The target is a GUN4-like protein from the Terrabacteria group.

Target sequence: MESDRDLNTMPQEPESSLAEKVARLEKRLDDVLLLLTDTYRYGKLRELLEAGKFREADLETTRVMVEITGKPDQEAITPEDMKRFPCNALMVIDQLWQKYSNDRFGFSVQLSIYQDLGGTMDTIRSQDNKYLRSTSEKVGWRVDNKLIEYDDFDFSLNAAVGAFPGNWWNSPYGAKMANFFLARLIACEI

Starting nanobody, numbered sequentially along the chain: EVQLVESGGGLVQTGGSLRLSCTASGSDSNFRFMGWYRQVPGTQYELVAGITSKGYAYYEDSVKGRFTISRDNAKNTLYLQMNSLKPEDTGMYYCAGHKGRFEPNSWGQGTQVTVSS

Backbone model:
């Protein structure tokens, strides 16, 4: 005796659509392909960060950024060179520092601190260096109104939020370079 | 302690030349960067020309081709050759050096450059 009016025993929960699953997989594949393409340039930085070797990672960050400019060393880079620094490179470096520091380090973290302290595009354009000074104090580069020697930095996760990358900011152009680089970070939406 | 001593300023006519010199002395006079700054009235000092210890030179656009900066690391002396001077180049010129990372500049006393019509 058959009852053809039985209700379904259980409604199926909706699965993510096949299209949504394919989109997620395509994005993950694109991310993997991008990483493989950039492994030569950023691979050493990633390895140093993953190992917690933040002093070495900080120096490698400078080396990579110098390489990207095509200049022979950091001292050859001018403030004008910052206007053309590739945004995707800044994003990758920032994401690596954030990933391996529990979001404590990176250019985006440093920019956020500058802005939280009152820095704006207007203070950058006018080269009002009060906010650079306040930022350097907040990120642990300045204690008792004096810059700390690089070898005296805390190179651990216990360092102040935003302490790294630190060496990159050490330019012979001083605050002028810092203001141009902040402007580039804003323009790149870092 | 480091002292910076400027010399070479003076009064010249338009089209003339001056050579500024700045000698660093003291126990810690190894600067990564040395430069000549001019004070803009009512504002901060502006870098006119500078040079790193490796010899990379920077010039403000208004002086390119007219000014030449050089540095003798053995003598700890910075030079600015100023050619084709214009009245707009008139001002107090300060030598400064620093070791990086937003360190305050070590400043000289300044030397006056006056360019007459």
């Amino acid at each position: 005796m058959e009852s053809d009016r039985d209700l379904n025993t259980m409604p199926q929960e909706p699965e993510s659509s096949l299209a949504e699953k394919v989109a997620r997989l395509e994005k993950r594949l694109d991310d993997v392909l991008l990483l493989l393409t950039d492994t030569y340039r950023y691979g050493k930085l990633r390895e140093l960060l993953e190992a917690g070797k933040f002093r070495e990672a900080d120096l490698e960050t400078t080396r990579v950024m110098v390489e990207i400019t095509g200049k022979p060393d950091q001292e050859a880079i001018t403030p004008e060179d910052m206007k053309r620094f590739p945004c995707n490179a800044l994003m990758v470096i920032d994401q690596l520092w954030q990933k391996y520091s529990n979001d404590r380090f990176g250019f985006s973290v440093q920019l956020s601190i500058y802005q939280d302290l009152g820095g704006t595009m207007d203070t950058i354009r006018s080269q009002d260096n009060k906010y650079l000074r306040s930022t350097s104090e907040k990120v642990g580069w300045r204690v008792d109104n004096k810059l700390i020697e690089y070898d005296d930095f805390d190179f651990s996760l216990n360092a102040a939020v935003g302490a790294f990358p630190g060496n990159w900011w050490n330019s012979p152009y001083g605050a002028k370079m810092a203001n141009f680089f902040l402007a580039r970070l804003i323009a790149c939406e870092i | 302690e480091v002292q910076l001593v400027e010399s070479g300023g003076g009064l010249v006519q338009t089209g003339g030349s001056l050579r500024l010199s700045c000698t660093a002395s003291g126990s810690d006079s190894n600067f990564r960067f040395m430069g000549w700054y001019r004070q803009v009235p009512g504002t901060q000092y502006e870098l006119v020309a500078g040079i790193t210890s490796k010899g990379y030179a920077y010039y403000e656009d208004s002086v390119k081709g007219r000014f030449t900066i050089s540095r003798d690391n053995a003598k700890n002396t910075l030079y600015l050759q100023m050619n084709s001077l214009k009245p707009e180049d008139t001002g107090m010129y300060y030598c400064a050096g620093h070791k990086g990372r937003f360190e305050p500049n070590s400043w000289g006393q300044g030397t006056q450059v006056t360019v007459s019509s």

Every structure and binding outcome described here is computed rather than measured.

## Variant 1: positions 102 and 103

The starting nanobody serves as the first reference. Once its CDR3 carries F to L at position 102 and E to A at position 103, it is predicted to bind about as before.

Binder F102 rests against target W141, W169 and A178. Of these, the smaller leucine keeps only W141, but its backbone gains a hydrogen bond to target R142. Position 103 merely grazes target L147 with either side chain. Losses and gains may roughly cancel, and neither substitution is kept.

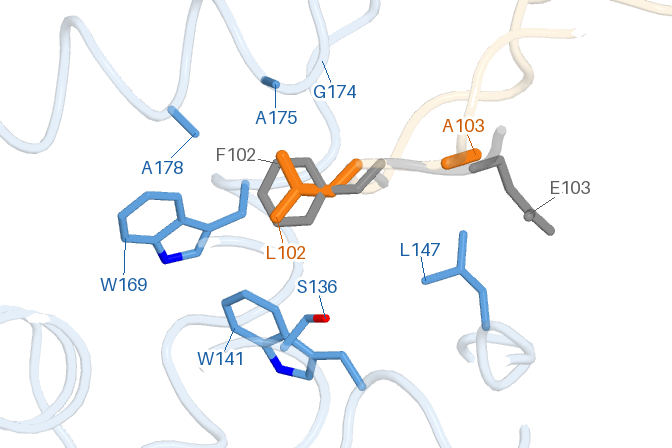
F to L at position 102 and E to A at position 103, with old side chains gray, new ones orange and target residues, including W141, L147 and W169, blue. These views use one predicted model apiece and draw its polar contacts as dashes; the description keeps to bonds found in a majority of the models.

## Variant 2: positions 33 and 103

Placing F to L at position 33, in CDR1, and E to D at position 103 in the reference gives a large favorable shift in predicted binding.

Binder L33 touches target P172 and Y173, as the phenylalanine does. Binder D103 forms salt bridges with target R133 and R142, which the longer glutamate lacks. Since the charge is unchanged, the difference probably lies in how the carboxylate is positioned. The substitutions arrive together, so neither can take sole credit, and both enter the new reference.

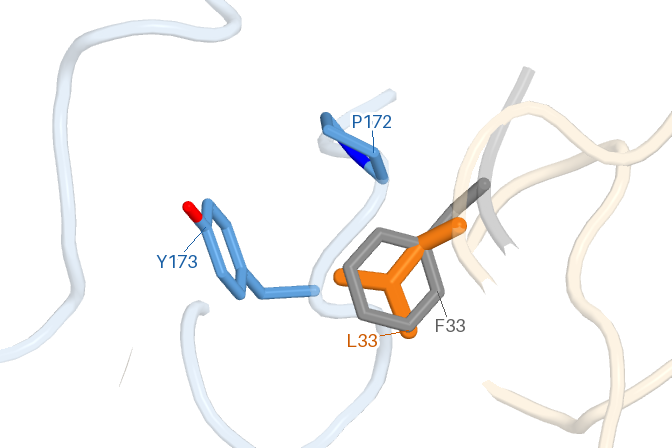
F to L at position 33, beside target P172 and Y173.

## Variant 3: positions 33 and 102

After L to Y at position 33 and F to L at position 102, the binder shows a large loss in predicted affinity relative to the reference.

Binder Y33 keeps target P172 but loses Y173. In the reference, F102 lies against target S136, W141, L147, W169 and A178, of which leucine retains only W141. Binder R32 also loses its hydrogen bonding to target N170. Either substitution could be responsible, and both are discarded.

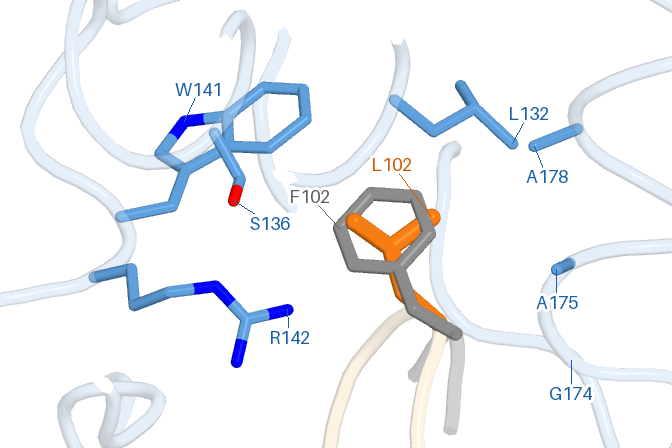
F to L at position 102, with target S136, W141 and A178.

## Variant 4: positions 56 and 101

With Y to T at position 56, in CDR2, and R to L at position 101, in CDR3, the binder is expected to hold the target about as tightly as before.

The short threonine gives up the tyrosine's packing against target E75 and A76. Binder L101 adds contact with the hydrophobic target residues W141 and L147, though the backbone hydrogen bond to N170 disappears. A gain in one loop may offset a loss in the other, and the reference stands.

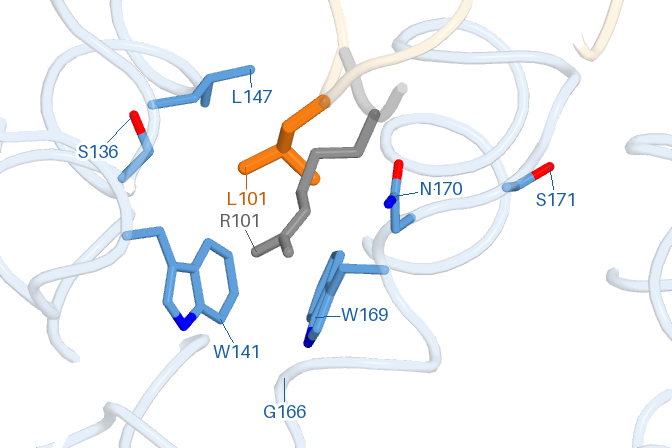
R to L at position 101, with target W141, L147, W169 and N170.

## Variant 5: position 102

F to Y at position 102, when placed in the reference, shifts predicted binding unfavorably.

Tyrosine preserves the backbone hydrogen bond with target A175 and the packing against W141 and A178, but loses S136, L147 and W169. The only chemical addition is a hydroxyl, which suggests that this largely nonpolar site accommodates a longer, polar-tipped ring poorly. Phenylalanine stays.

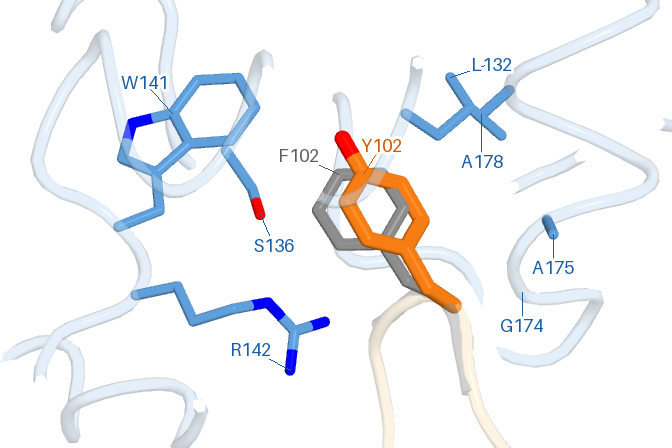
F to Y at position 102, with target S136, W141, A175 and A178.

## Variant 6: position 101

After R to M at position 101, the binder shows a gain in predicted affinity over the reference.

Methionine keeps the arginine's contacts with target W169 and N170, including the backbone hydrogen bond to N170, and also reaches W141 and L147. A flexible, uncharged side chain plausibly suits this hydrophobic surface better than a charged one. The variant becomes the reference.

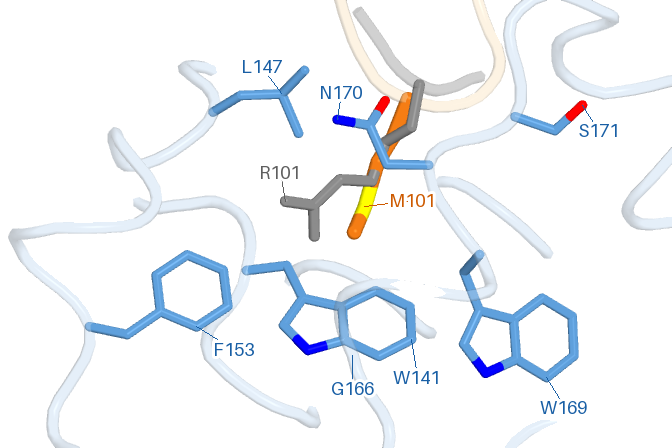
R to M at position 101, with target W141, L147, W169 and N170.

## Variant 7: positions 53 and 58

Once CDR2 carries S to R at position 53 and Y to D at position 58, the nanobody is predicted to bind more tightly.

Binder D58 maintains the tyrosine's contact with target P79 and Y173 and forms a salt bridge with target K176, replacing binder E60 as that lysine's partner. Binder K64 gains a salt bridge with target E80. Position 53 still hydrogen bonds to target E75, with the arginine using its backbone. Improved charge pairing is a reasonable explanation, although the substitutions are not tested separately. Both are carried into the new reference.

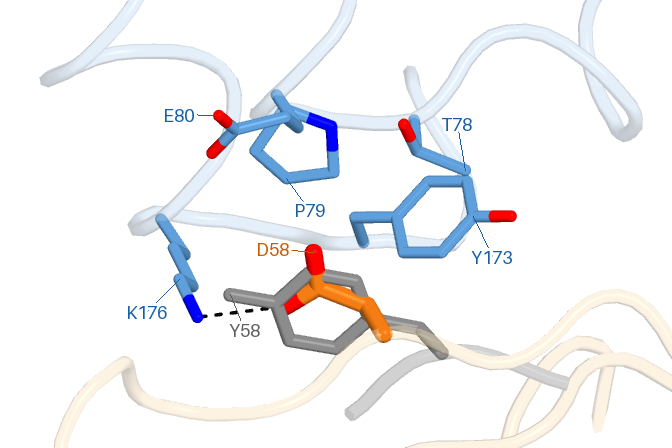
Y to D at position 58, with target P79, Y173 and K176.

## Variant 8: position 101

Placing M to G at position 101 in the reference leaves predicted binding about where it was.

Glycine gives up the packing against target W141, L147, W169 and N170. It makes a backbone hydrogen bond to N170, which methionine lacks in the current reference. That bond may compensate, but the contacts do not fully explain why losing the side chain costs so little. Methionine is retained.

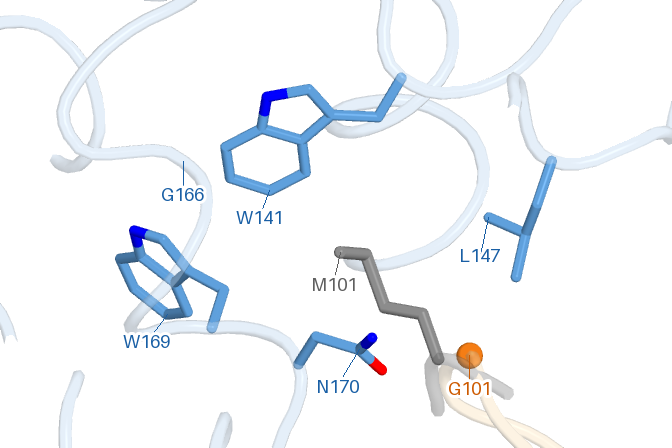
M to G at position 101, with target W141, L147, W169 and N170.

## Variant 9: positions 33 and 101

After L to F at position 33 and M to G at position 101, predicted affinity is roughly on a par with the reference.

The restored F33 touches target P172 and Y173, and G101 again hydrogen bonds to target N170. In the binder's framework, L47 parts from target K176 and K64 from target E80, with no evident net penalty. The reference is unchanged.

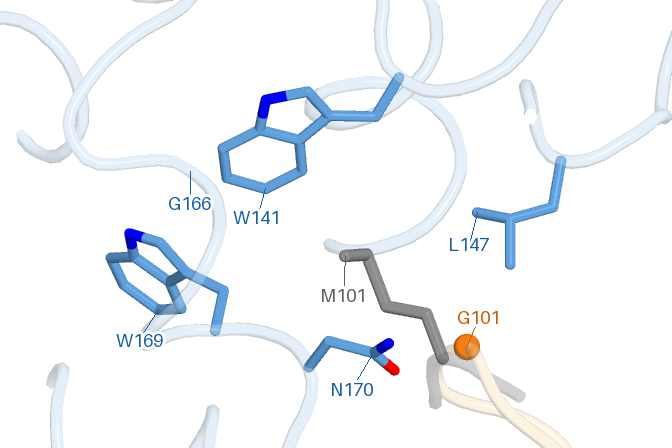
M to G at position 101 in the paired variant, near target W141, W169 and N170.

## Variant 10: positions 29 and 33

With S to T at position 29 and L to F at position 33, both in CDR1, the nanobody is predicted to bind far more loosely.

Position 29 makes no lasting contact with the target in either form. Binder F33 meets target P172 but not Y173. Further away, binder Q44, L47 and R53 lose their respective contacts with target D128, K176 and E75. Such scattered losses suggest that the whole binder sits differently, and neither substitution is kept.

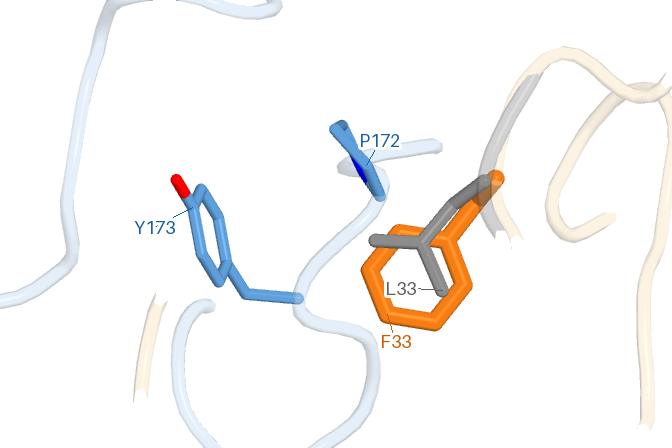
L to F at position 33 beside target P172 and Y173, with the old binder superimposed on the new pose.

## Variant 11: positions 98 and 100

H to K at position 98 and G to K at position 100, when placed in the reference's CDR3, cause a large unfavorable shift in computed binding.

The original residues only brush the target, H98 at P172 and G174, and G100 at L147, N170 and S171. Binder K98 now rests against target G174, and K100 forms a salt bridge with target E149. Yet the contacts of binder Q44, L47 and R53 vanish again, so the local gains apparently come at the expense of the wider fit. The variant is set aside.

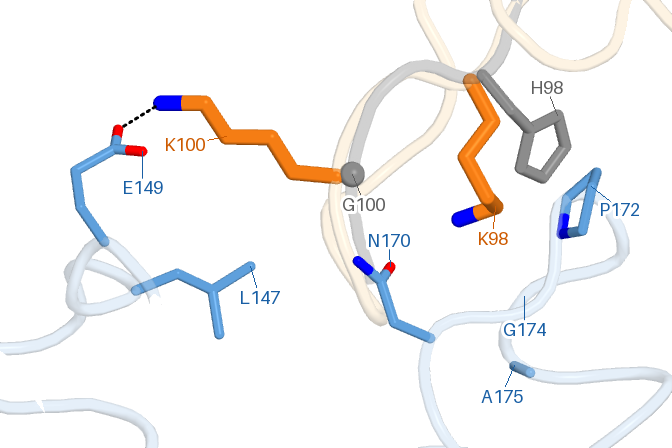
H to K at position 98 and G to K at position 100, with target L147, E149, P172 and G174.

## Variant 12: position 100

After G to K at position 100 alone, the binder shows a large loss in modelled affinity.

The lysine lies against target L147, while binder Q44 and L47 separate from target D128 and K176. This substitution is therefore harmful even without K98. Glycine may allow a close approach or a loop conformation that lysine cannot, and it remains in place.

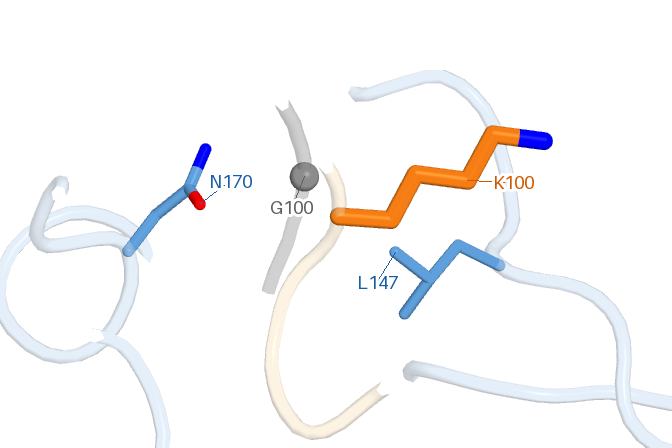
G to K at position 100, beside target L147 and N170.

## Variant 13: positions 33 and 98

Once L to F at position 33 and H to K at position 98 are introduced, the nanobody is expected to bind much more weakly.

Binder F33 retains target P172 and Y173, and K98 also meets Y173. Binder Y56 gains contact with target P72 and D73, but binder T52 loses Y173, and the framework contacts of Q44 and L47 disappear. The pattern suggests another shift in seating, and the reference stands.

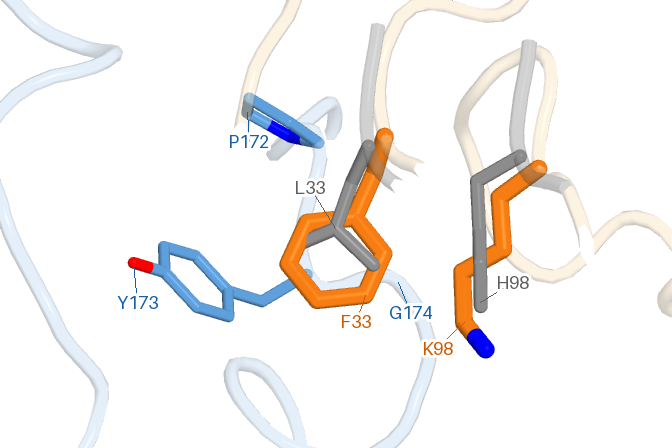
L to F at position 33 and H to K at position 98, with target P172, Y173 and G174.

## Variant 14: position 33

Placed in the reference by itself, L to F at position 33 shifts predicted binding sharply for the worse.

Both side chains touch target P172 and Y173, and binder H98 even gains a hydrogen bond to the P172 backbone. The losses lie elsewhere, at binder Q44, L47 and R53, perhaps because the bulkier ring tilts the binder. Variant 9 tolerates the same ring alongside G101, however, so the penalty depends on context, and a more flexible CDR3 may relieve it. Leucine stays.

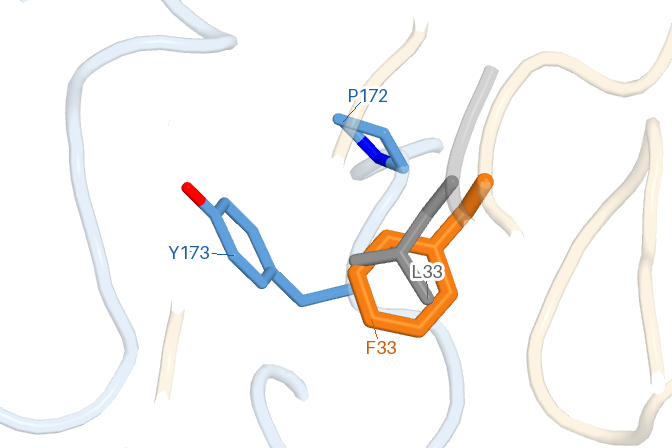
The single substitution L to F at position 33, with target P172 and Y173.

## Variant 15: positions 57 and 100

After A to T at position 57, in CDR2, and G to K at position 100, predicted affinity falls far below that of the reference.

Threonine loses the alanine's glancing contact with target T78, and K100 only skims target L147. Binder D58 trades target P79 for T78, while binder Q44 and L47 again disengage. The lysine could account for the loss, as variant 12 shows, leaving the threonine's effect unclear. Neither is kept.

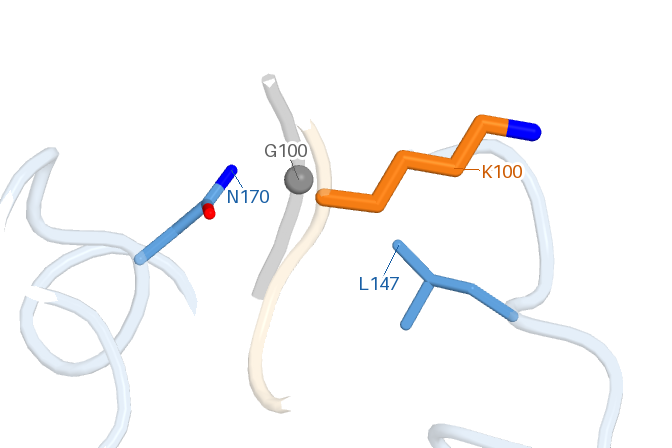
G to K at position 100, near target L147 and N170.

## Variant 16: positions 33 and 100

With L to F at position 33 and G to K at position 100, the binder is predicted to hold the target far more loosely.

Binder F33 keeps target P172 and Y173, and K100 touches target L147 and pairs with E149. Nevertheless, binder Q44, L47 and T52 lose target D128, K176 and Y173, respectively. Each substitution is unfavorable alone, neither rescues the other, and both are discarded.

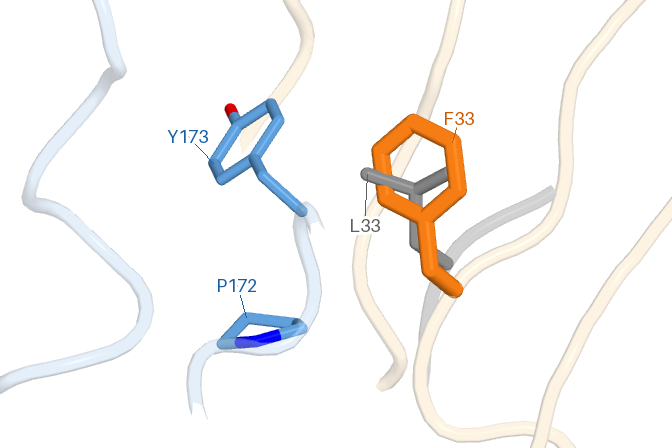
L to F at position 33 in the paired variant, beside target P172 and Y173.

## The resulting design

The best design overall is variant 7, predicted to bind far better than the starting nanobody. It carries F to L at position 33, S to R at position 53, Y to D at position 58, R to M at position 101 and E to D at position 103.

Final sequence: EVQLVESGGGLVQTGGSLRLSCTASGSDSNFRLMGWYRQVPGTQYELVAGITRKGYADYEDSVKGRFTISRDNAKNTLYLQMNSLKPEDTGMYYCAGHKGMFDPNSWGQGTQVTVSS

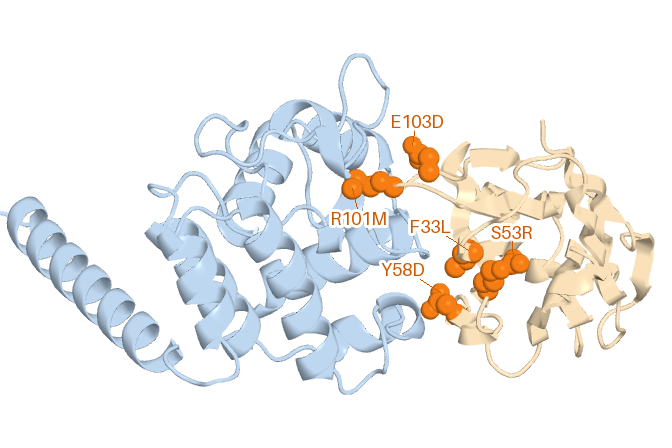
The whole final complex, with the target pale blue, the binder pale orange and the side chains that differ from the start as orange spheres.

The predictions favor a CDR3 that brings nonpolar side chains to the surface around target W141. Phenylalanine is preferred to tyrosine at binder position 102, and methionine to arginine at 101, where glycine is also tolerated. In CDR1, leucine at position 33 is the most dependable partner for target P172 and Y173.

Around these contacts, the favored design pairs binder D103 with target R133 and binder D58 with target K176, although neither aspartate is tested alone. Binder K54 and K64 pair with target D73 and E80, binder R32 hydrogen bonds to target N170, and binder positions 52 to 54 hydrogen bond to target E75.

The predictions argue against replacing binder G100 with lysine, and against an aromatic ring at position 33 while M101 is present. Lysine at 98 is also suspect, though it appears only alongside other harmful substitutions. These changes repeatedly coincide with the loss of the framework contacts of binder Q44 and L47, so a new local contact is best judged by whether the rest of the interface survives it.